# Designing a nanobody against an anti-sigma factor antagonist

A protein surface rich in lysine and glutamate poses a chemical problem: its charges are comfortable in water, and a binder that covers them must make up for the water it displaces. Such a surface, mostly helical, was the site here, on the anti-sigma factor antagonist from a Nitrospinota bacterium.

The target sequence was: MKCETRKVGNVTIFGIVGDVVFSHLNEIRETIKKEMAEATTNKFLLDLTKVGMIDSAGVGFIVSVYKTVLSNKGSFALINPNEAVESVLQTVGLTRLFKVFESEDEAIKAI

The starting nanobody was: EVQLVESGGGVVQPGGSLRLSCVASRINLRDHNTAWYRQTPGNQRDWLATIFASGFILYADSVKGRFTVSRDNAKNTVYLQMNSLRPEDTALYYCRDLLFDYWGQGTLVTVSS

Predicted structure:
Amino acid sequence: MKCETRKVGNVTIFGIVGDVVFSHLNEIRETIKKEMAEATTNKFLLDLTKVGMIDSAGVGFIVSVYKTVLSNKGSFALINPNEAVESVLQTVGLTRLFKVFESEDEAIKAI
Amino acid sequence: EVQLVESGGGVVQPGGSLRLSCVASRINLRDHNTAWYRQTPGNQRDWLATIFASGFILYADSVKGRFTVSRDNAKNTVYLQMNSLRPEDTALYYCRDLLFDYWGQGTLVTVSS
Repeated sequence: MKCETRKVGNVTIFGIVGDVVFSHLNEIRETIKKEMAEATTNKFLLDLTKVGMIDSAGVGFIVSVYKTVLSNKGSFALINPNEAVESVLQTVGLTRLFKVFESEDEAIKAI
Repeated sequence: EVQLVESGGGVVQPGGSLRLSCVASRINLRDHNTAWYRQTPGNQRDWLATIFASGFILYADSVKGRFTVSRDNAKNTVYLQMNSLRPEDTALYYCRDLLFDYWGQGTLVTVSS
């Protein structure tokens, strides 16, 4: 599991590669927290294009990122979850909380 | 010139406490994001915590629960309160202004019996 950080204008994008599950979260959580703590902007996207699956710990992680961004008066959205990941997000009711976009371009324009 | 000056370091026993100060000149810390780092000899600087201009604070997992950051806007000072100190907390401690990417000179903390 990897996180590939990139910037487009004043937007920081976290590209996750692999499953967002309990066994993989320690490496990613601290990396993303440090990136947010050192960022000079407050607009963040989580790119799920290369994410295969997500468990309850992974959902909790996404919520924690959202809460951190919101507490610093920022903007947060998700990009391109696959059908399985999106189904989990819908089942737990988080599609009402997070904006979800099918493309990076749409997400950047919206936030 | 922007200057950041850390102070408050010293020698303390394990389990003890210290409060570090970062005093800024030529910028108002209330409008900036300020971070604390530490460095041991031969190693990279480790991020510890950031206080945002908004007042929101993030902590590295390694210090969460033991260290607390605060800011006094009237004194243009950011503090790092360090409790339950351990020998592995021995390091040179720096504050950093994230907007201008300026570092202080550091203050040494030594935790030993």

Every structure, and every rise or fall in binding, was a computed prediction that no experiment checked. Residues are numbered sequentially along each chain, not by an antibody scheme, and all mutations were in the binder.

At the start, the binder's second recognition loop, CDR2, lay across target residues Lys33 to Ala37 and Thr68 to Asn72. From the framework, binder Trp47 rested against target Lys33, Lys34 and Ala37, binder Tyr37 hydrogen-bonded to target Glu38, and binder Asp61 formed a salt bridge with target Lys33.

1. The first variant changed serine 54 to glutamine in CDR2, where the serine hydrogen-bonded to target Asn72. It ranked lower than the starting design and was set aside. The glutamine only grazed target Asn72 and Lys73, probably because its longer side chain carried the polar group past its partner.

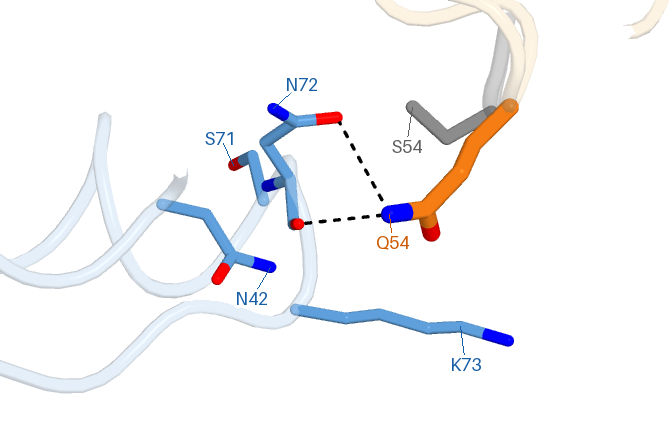
Serine 54 to glutamine near target Ser71, Asn72 and Lys73, with the old side chain gray, the new one orange and target residues blue. These views use one predicted model apiece and draw its polar contacts as dashes; the text goes by what most predictions agree on, which may be fewer bonds.

2. Next came asparagine 33 to serine in CDR1, with threonine 50 to alanine and leucine 58 to asparagine in CDR2. The original asparagine brushed target Ala39, the threonine touched target Ala37 and hydrogen-bonded to its backbone, and the leucine covered target Lys33, Met36, Ala37 and Thr68. This was a far poorer predicted binder, with no reliable placement on the target. Removing both a hydroxyl and a nonpolar surface may have been responsible.

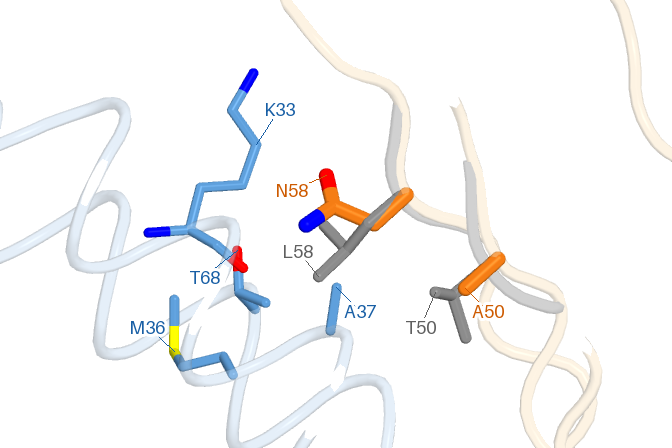
Leucine 58 to asparagine and threonine 50 to alanine, overlaid on the earlier pose beside target Lys33, Ala37 and Thr68.

3. Mutating phenylalanine 56 to leucine replaced a CDR2 ring that lay against target Thr68 and Ser71. The variant ranked higher and became the best design so far. The leucine touched target Ser71 and Asn72, while binder Leu58 lost contact with target Met36. Perhaps a smaller nonpolar group sat more easily against this helix.

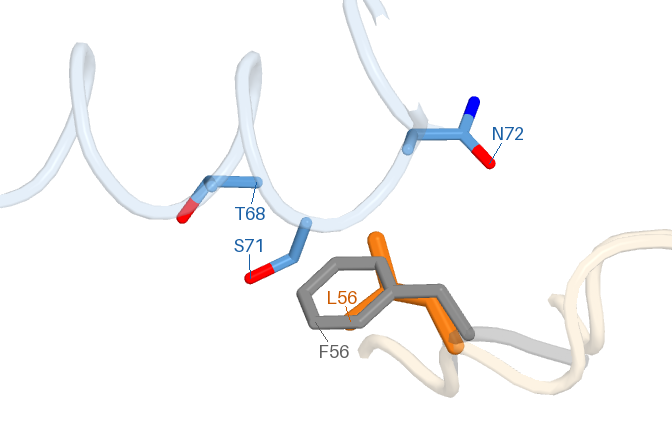
Phenylalanine 56 to leucine beside target Thr68, Ser71 and Asn72.

4. This variant combined asparagine 33 to lysine, phenylalanine 52 to serine and arginine 96 to lysine. The asparagine skimmed target Ala39, the CDR2 phenylalanine pressed against target Ala37 and Asn72, and the CDR3 arginine formed a salt bridge with target Glu38. By the model, it was much less likely to bind. No dependable structure emerged, so loss of the ring was only one possible cause.

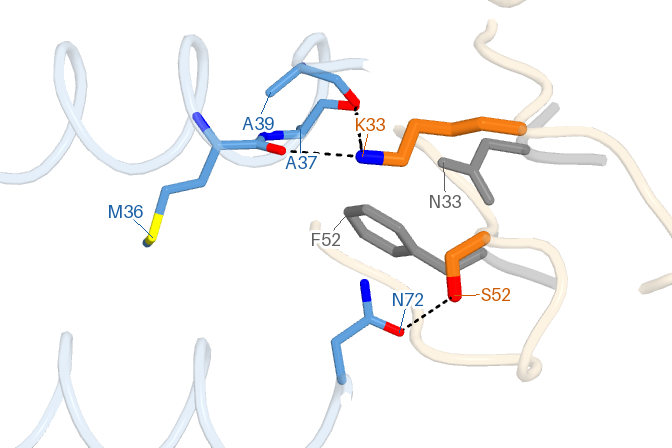
Asparagine 33 to lysine and phenylalanine 52 to serine near target Ala37, Ala39 and Asn72.

5. Within CDR2, leucine 56 to isoleucine and leucine 58 to isoleucine joined tyrosine 59 to asparagine. Binder Leu56 had touched target Ser71 and Asn72, and binder Leu58 target Lys33, Ala37 and Thr68, while the tyrosine's backbone bonded to target Lys33. The variant ranked far lower. That backbone bond survived, but the isoleucines missed target Asn72 and Thr68. Binder Arg96 also lost its salt bridge, and binder Asp61 its backbone bond to target Glu30, suggesting that the disturbance spread.

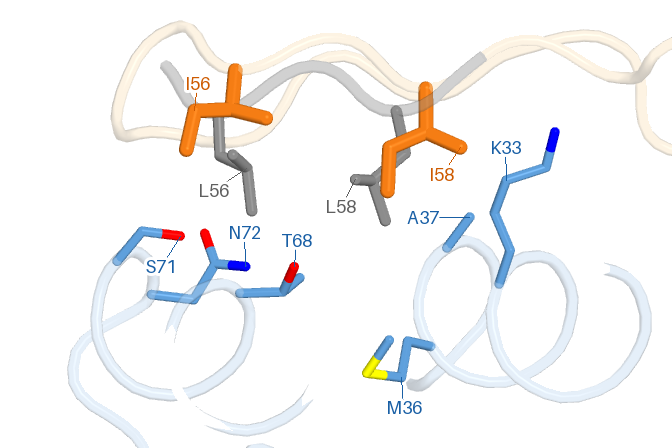
Leucines 56 and 58 to isoleucine beside target Lys33, Ala37, Thr68 and Ser71.

6. Phenylalanine 52 to methionine put a flexible chain where the ring had met target Ala37 and Asn72. The mutation was predicted to destabilize the complex greatly. Methionine reached target Asn72 but not Ala37, and binder Leu56 came away from target Asn72. A broad, rigid ring seemed better able to span both helices.

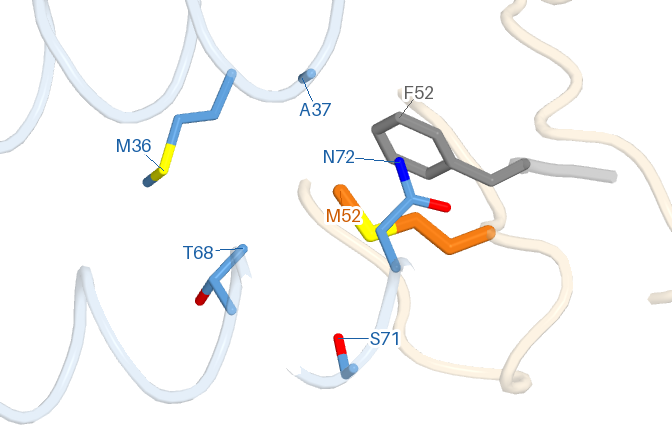
Phenylalanine 52 to methionine near target Met36, Ala37 and Asn72.

7. In CDR3, leucine 98 to isoleucine rearranged a side chain resting on target Glu38. The result was a better predicted binder, and the mutation was carried forward alongside binder Leu56. Isoleucine touched the same glutamate, so the contacts did not explain the gain. Branching nearer the backbone may have steadied the loop.

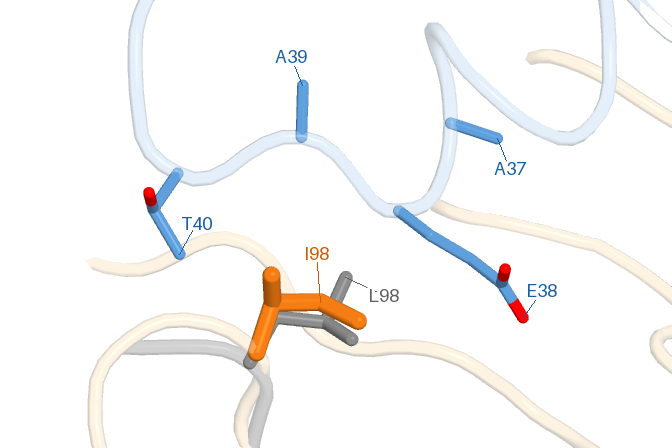
Leucine 98 to isoleucine beside target Glu38 and Thr40.

8. Isoleucine 98 to glutamine then placed an amide at that contact with target Glu38. This variant ranked far below the best design so far. Glutamine kept the contact and added a hydrogen bond to the backbone of target Ala37. However, binder Thr50 lost its packing against that alanine, and binder Arg96 its salt bridge. The new bond apparently could not repay those losses.

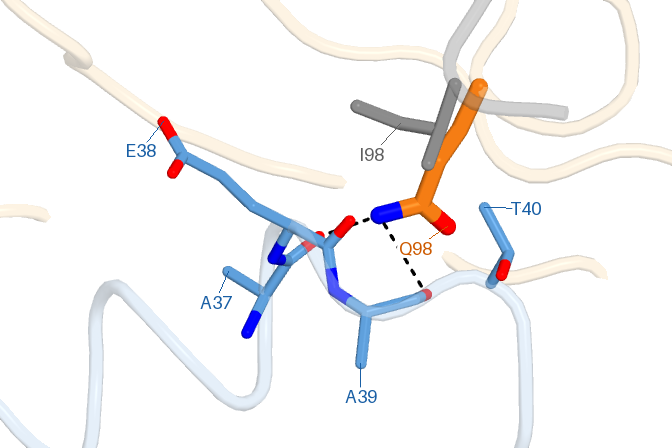
Isoleucine 98 to glutamine beside target Ala37 and Glu38.

9. Serine 54 to threonine came with two CDR3 mutations, leucine 99 to arginine and phenylalanine 100 to tyrosine. The serine hydrogen-bonded to target Asn72, the leucine grazed target Thr40, and the phenylalanine had no lasting target contact. Together the mutations were predicted to stabilize the complex, and all were kept. Threonine preserved the bond and added packing against target Asn72 and Lys73, while the other two stayed peripheral. Its extra methyl group was a plausible cause, though it was never tested alone.

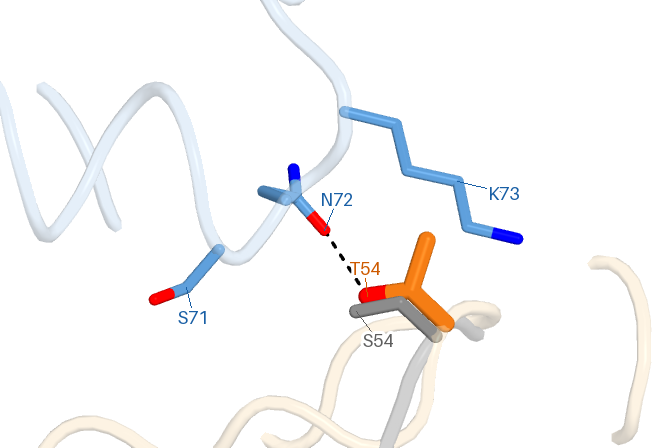
Serine 54 to threonine beside target Ser71, Asn72 and Lys73.

10. The next variant carried leucine 58 to aspartate, tyrosine 59 to glutamate and isoleucine 98 to serine. The leucine covered target Lys33, Ala37 and Thr68, the tyrosine's backbone bonded to that lysine, and the isoleucine now touched both target Glu38 and Thr40. It was a much poorer predicted binder and could not be placed with confidence. Any attraction between the new acids and the lysine was presumably outweighed by lost nonpolar packing.

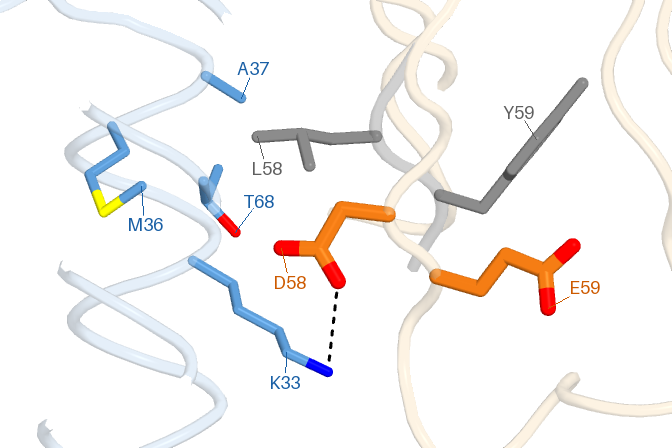
Leucine 58 to aspartate and tyrosine 59 to glutamate near target Lys33, Ala37 and Thr68.

11. Threonine 50 to histidine and leucine 58 to valine altered two neighbours of target Ala37, while isoleucine 98 to leucine altered the contact with target Glu38 and Thr40. The variant ranked far lower. It was modelled on a different patch, with valine against target Ser87 and Thr91, leucine against target Met53 and Asp55, and histidine scarcely engaged. The move suggested that the original site no longer fitted.

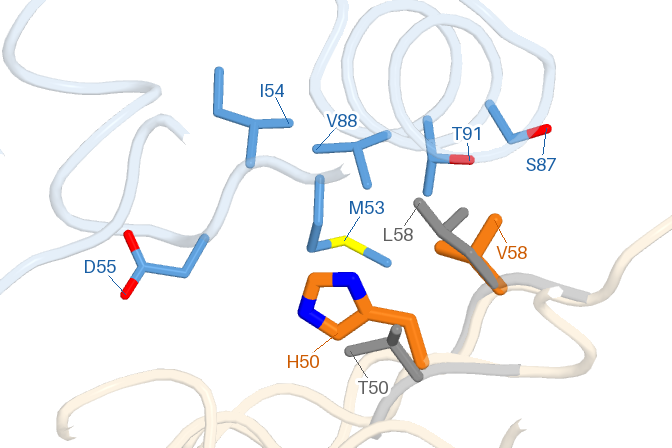
Leucine 58 to valine and threonine 50 to histidine near target Met53, Ser87 and Thr91, with the earlier binder overlaid on the variant's pose.

12. Threonine 54 to asparagine, leucine 56 to isoleucine and isoleucine 98 to serine followed. The first two positions had contacted target Asn72, and the third target Glu38 and Thr40. Binding was far less likely, by the model, and the geometry was uncertain. A polar residue at binder position 98 may have contributed, as glutamine had suggested.

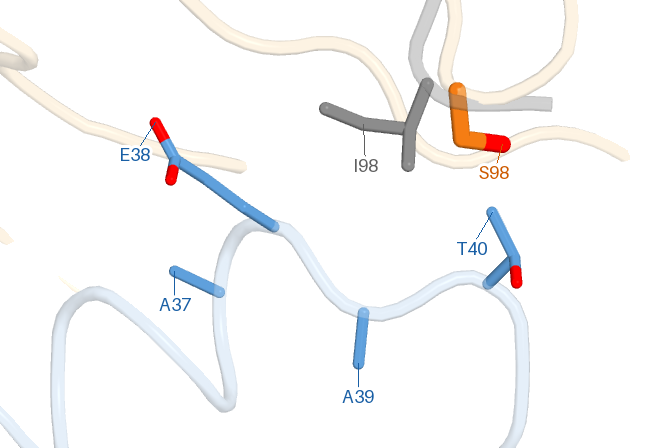
Isoleucine 98 to serine, overlaid on the earlier pose beside target Glu38 and Thr40.

13. Threonine 54 to tryptophan enlarged a residue that hydrogen-bonded to target Asn72 and also leaned on target Lys73. This was predicted to destabilize the complex severely. Only the lysine contact remained. Taken with the glutamine variant at this position, the result suggested that a short side chain bearing a hydroxyl best suited the target asparagine.

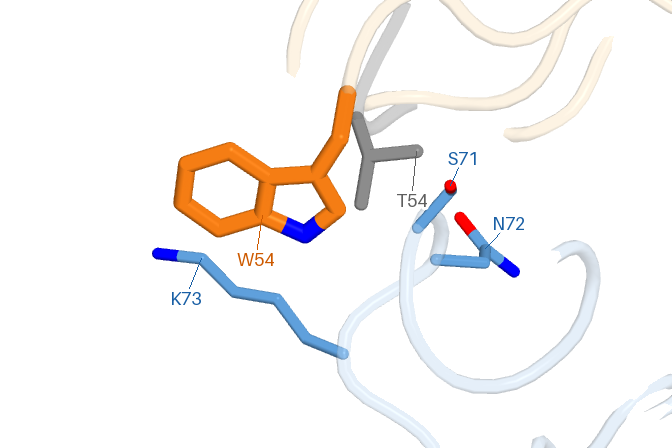
Threonine 54 to tryptophan beside target Asn72 and Lys73.

14. Another variant combined threonine 50 to isoleucine, leucine 56 to alanine and leucine 58 to tyrosine. The threonine had bonded to the backbone of target Ala37, and the leucines between them had covered target Lys33, Ala37, Thr68 and Asn72. It ranked far lower and gave no trustworthy arrangement. A missing hydroxyl, a gap left by alanine or crowding by tyrosine could each have mattered.

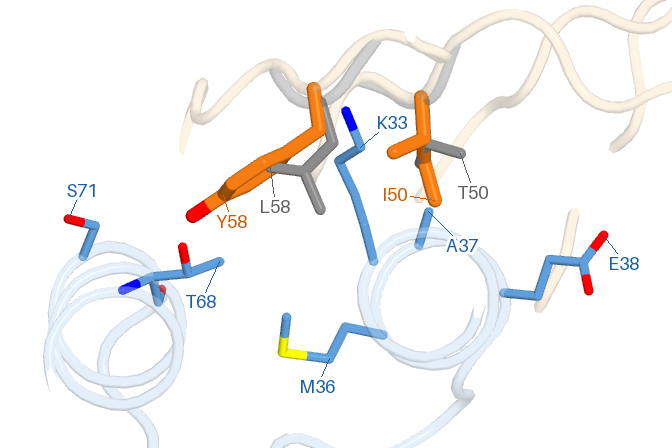
Leucine 58 to tyrosine and threonine 50 to isoleucine, overlaid on the earlier pose near target Lys33, Ala37 and Thr68.

15. Arginine 30 to lysine, at a CDR1 position without a steady target partner, accompanied leucine 56 to phenylalanine and isoleucine 98 to leucine. The outgoing leucine touched target Asn72, and the isoleucine target Glu38 and Thr40. This was a poorer predicted binder. The lysine stayed unengaged, the restored ring reached target Thr68, Ser71 and Asn72, and binder Leu98 touched only target Glu38. The decline agreed with the earlier single mutations at 56 and 98, despite the ring's wider reach.

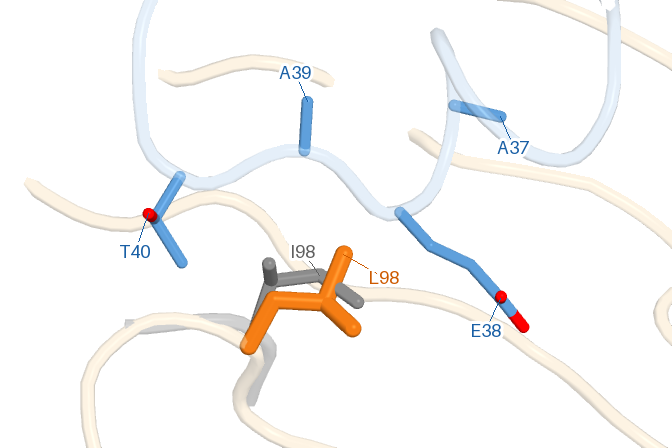
Isoleucine 98 to leucine beside target Glu38 and Thr40.

16. Threonine 54 to glutamine and leucine 56 to tyrosine enlarged two partners of target Asn72, while arginine 96 to histidine replaced the salt-bridge partner of target Glu38. By the model, the variant was much less likely to bind, and its position was unresolved. Histidine is short and mostly uncharged at neutral pH, so it may have substituted poorly, although crowding in CDR2 was also possible.

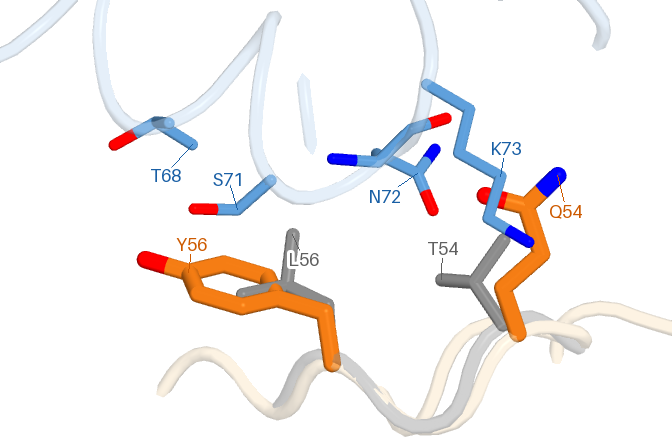
Leucine 56 to tyrosine and threonine 54 to glutamine, overlaid on the earlier pose beside target Ser71, Asn72 and Lys73.

17. Phenylalanine 52 to tyrosine came with leucine 58 to valine and arginine 96 to histidine. The ring and the leucine had both rested on target Ala37, and the arginine had paired with target Glu38. The variant ranked far below the best design so far. With no convincing complex to inspect, altered packing could not be separated from lost charge.

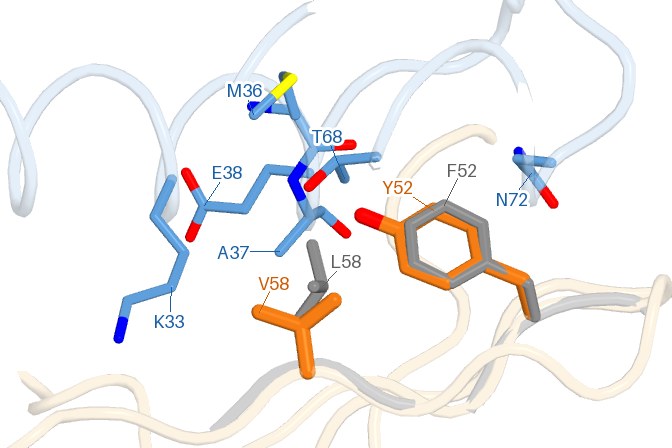
Phenylalanine 52 to tyrosine and leucine 58 to valine, overlaid on the earlier pose near target Lys33, Ala37 and Asn72.

18. Threonine 50 to phenylalanine, on its own, replaced the small residue that touched target Ala37 and bonded to its backbone. It gave a far poorer predicted binder, without a well-defined binding mode. The ring could not supply that hydrogen bond and was probably too large for the space.

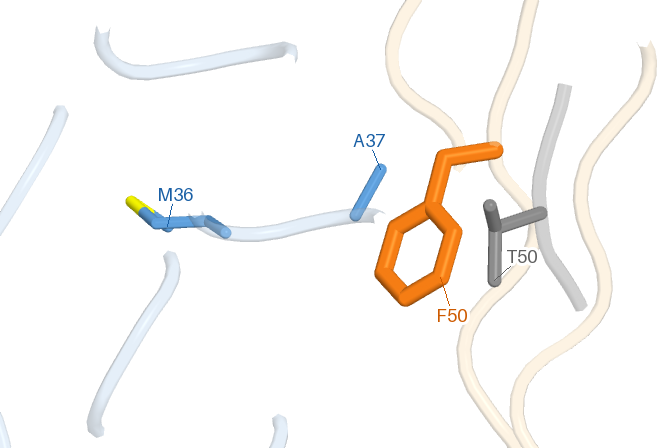
Threonine 50 to phenylalanine beside target Met36 and Ala37.

19. Leucine 58 to glutamine was combined with tyrosine 59 to isoleucine and arginine 99 to lysine. The leucine had spanned target Lys33, Ala37 and Thr68, the tyrosine's backbone had bonded to target Lys33, and the arginine had brushed target Thr40. The set was predicted to destabilize the complex strongly. The backbone bond persisted, but glutamine touched only target Lys33, and the new lysine made no lasting contact. Binder Lys64 also approached target Lys33, so reduced packing and charge repulsion may both have contributed.

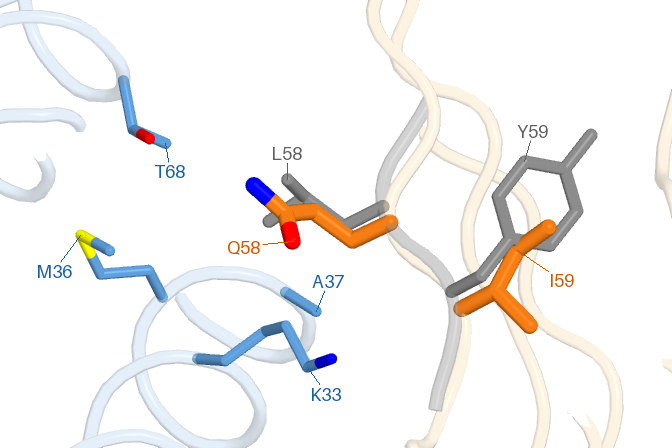
Leucine 58 to glutamine and tyrosine 59 to isoleucine near target Lys33, Ala37 and Thr68.

The best design overall was variant 9, a far better predicted binder than the start, with a confidently modelled interface. It carried serine 54 to threonine, phenylalanine 56 to leucine, leucine 98 to isoleucine, leucine 99 to arginine and phenylalanine 100 to tyrosine.

Its sequence was: EVQLVESGGGVVQPGGSLRLSCVASRINLRDHNTAWYRQTPGNQRDWLATIFATGLILYADSVKGRFTVSRDNAKNTVYLQMNSLRPEDTALYYCRDIRYDYWGQGTLVTVSS

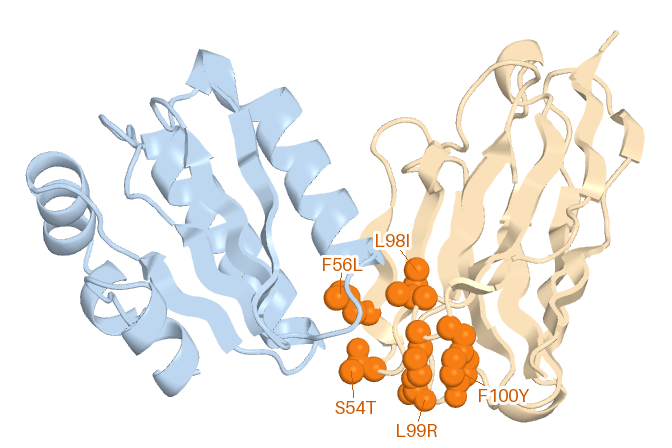
The final complex, with the target pale blue, the binder pale orange and side chains that differ from the start as orange spheres.

The predictions favored a binder that surrounded target Ala37 with nonpolar side chains, namely Trp47, Phe52 and Leu58, while the small binder Thr50 bonded to the alanine's backbone. Around that centre, they favored partners for the target's charges: binder Asp61 for target Lys33, and binder Tyr37 and Arg96 for target Glu38. Beside target Asn72, the preferred binder residues were a small hydroxyl-bearing one at 54 and leucine at 56. Against target Glu38 and Thr40, isoleucine was preferred at binder position 98.

The predictions argued against bulk at binder positions 50 and 54, loss of the ring at 52, and a polar side chain at 98. Every replacement of binder Leu58 or Arg96 also ranked far lower, though always alongside other mutations. Overall, they favored modest changes of shape that left the existing hydrogen bonds and salt bridges intact.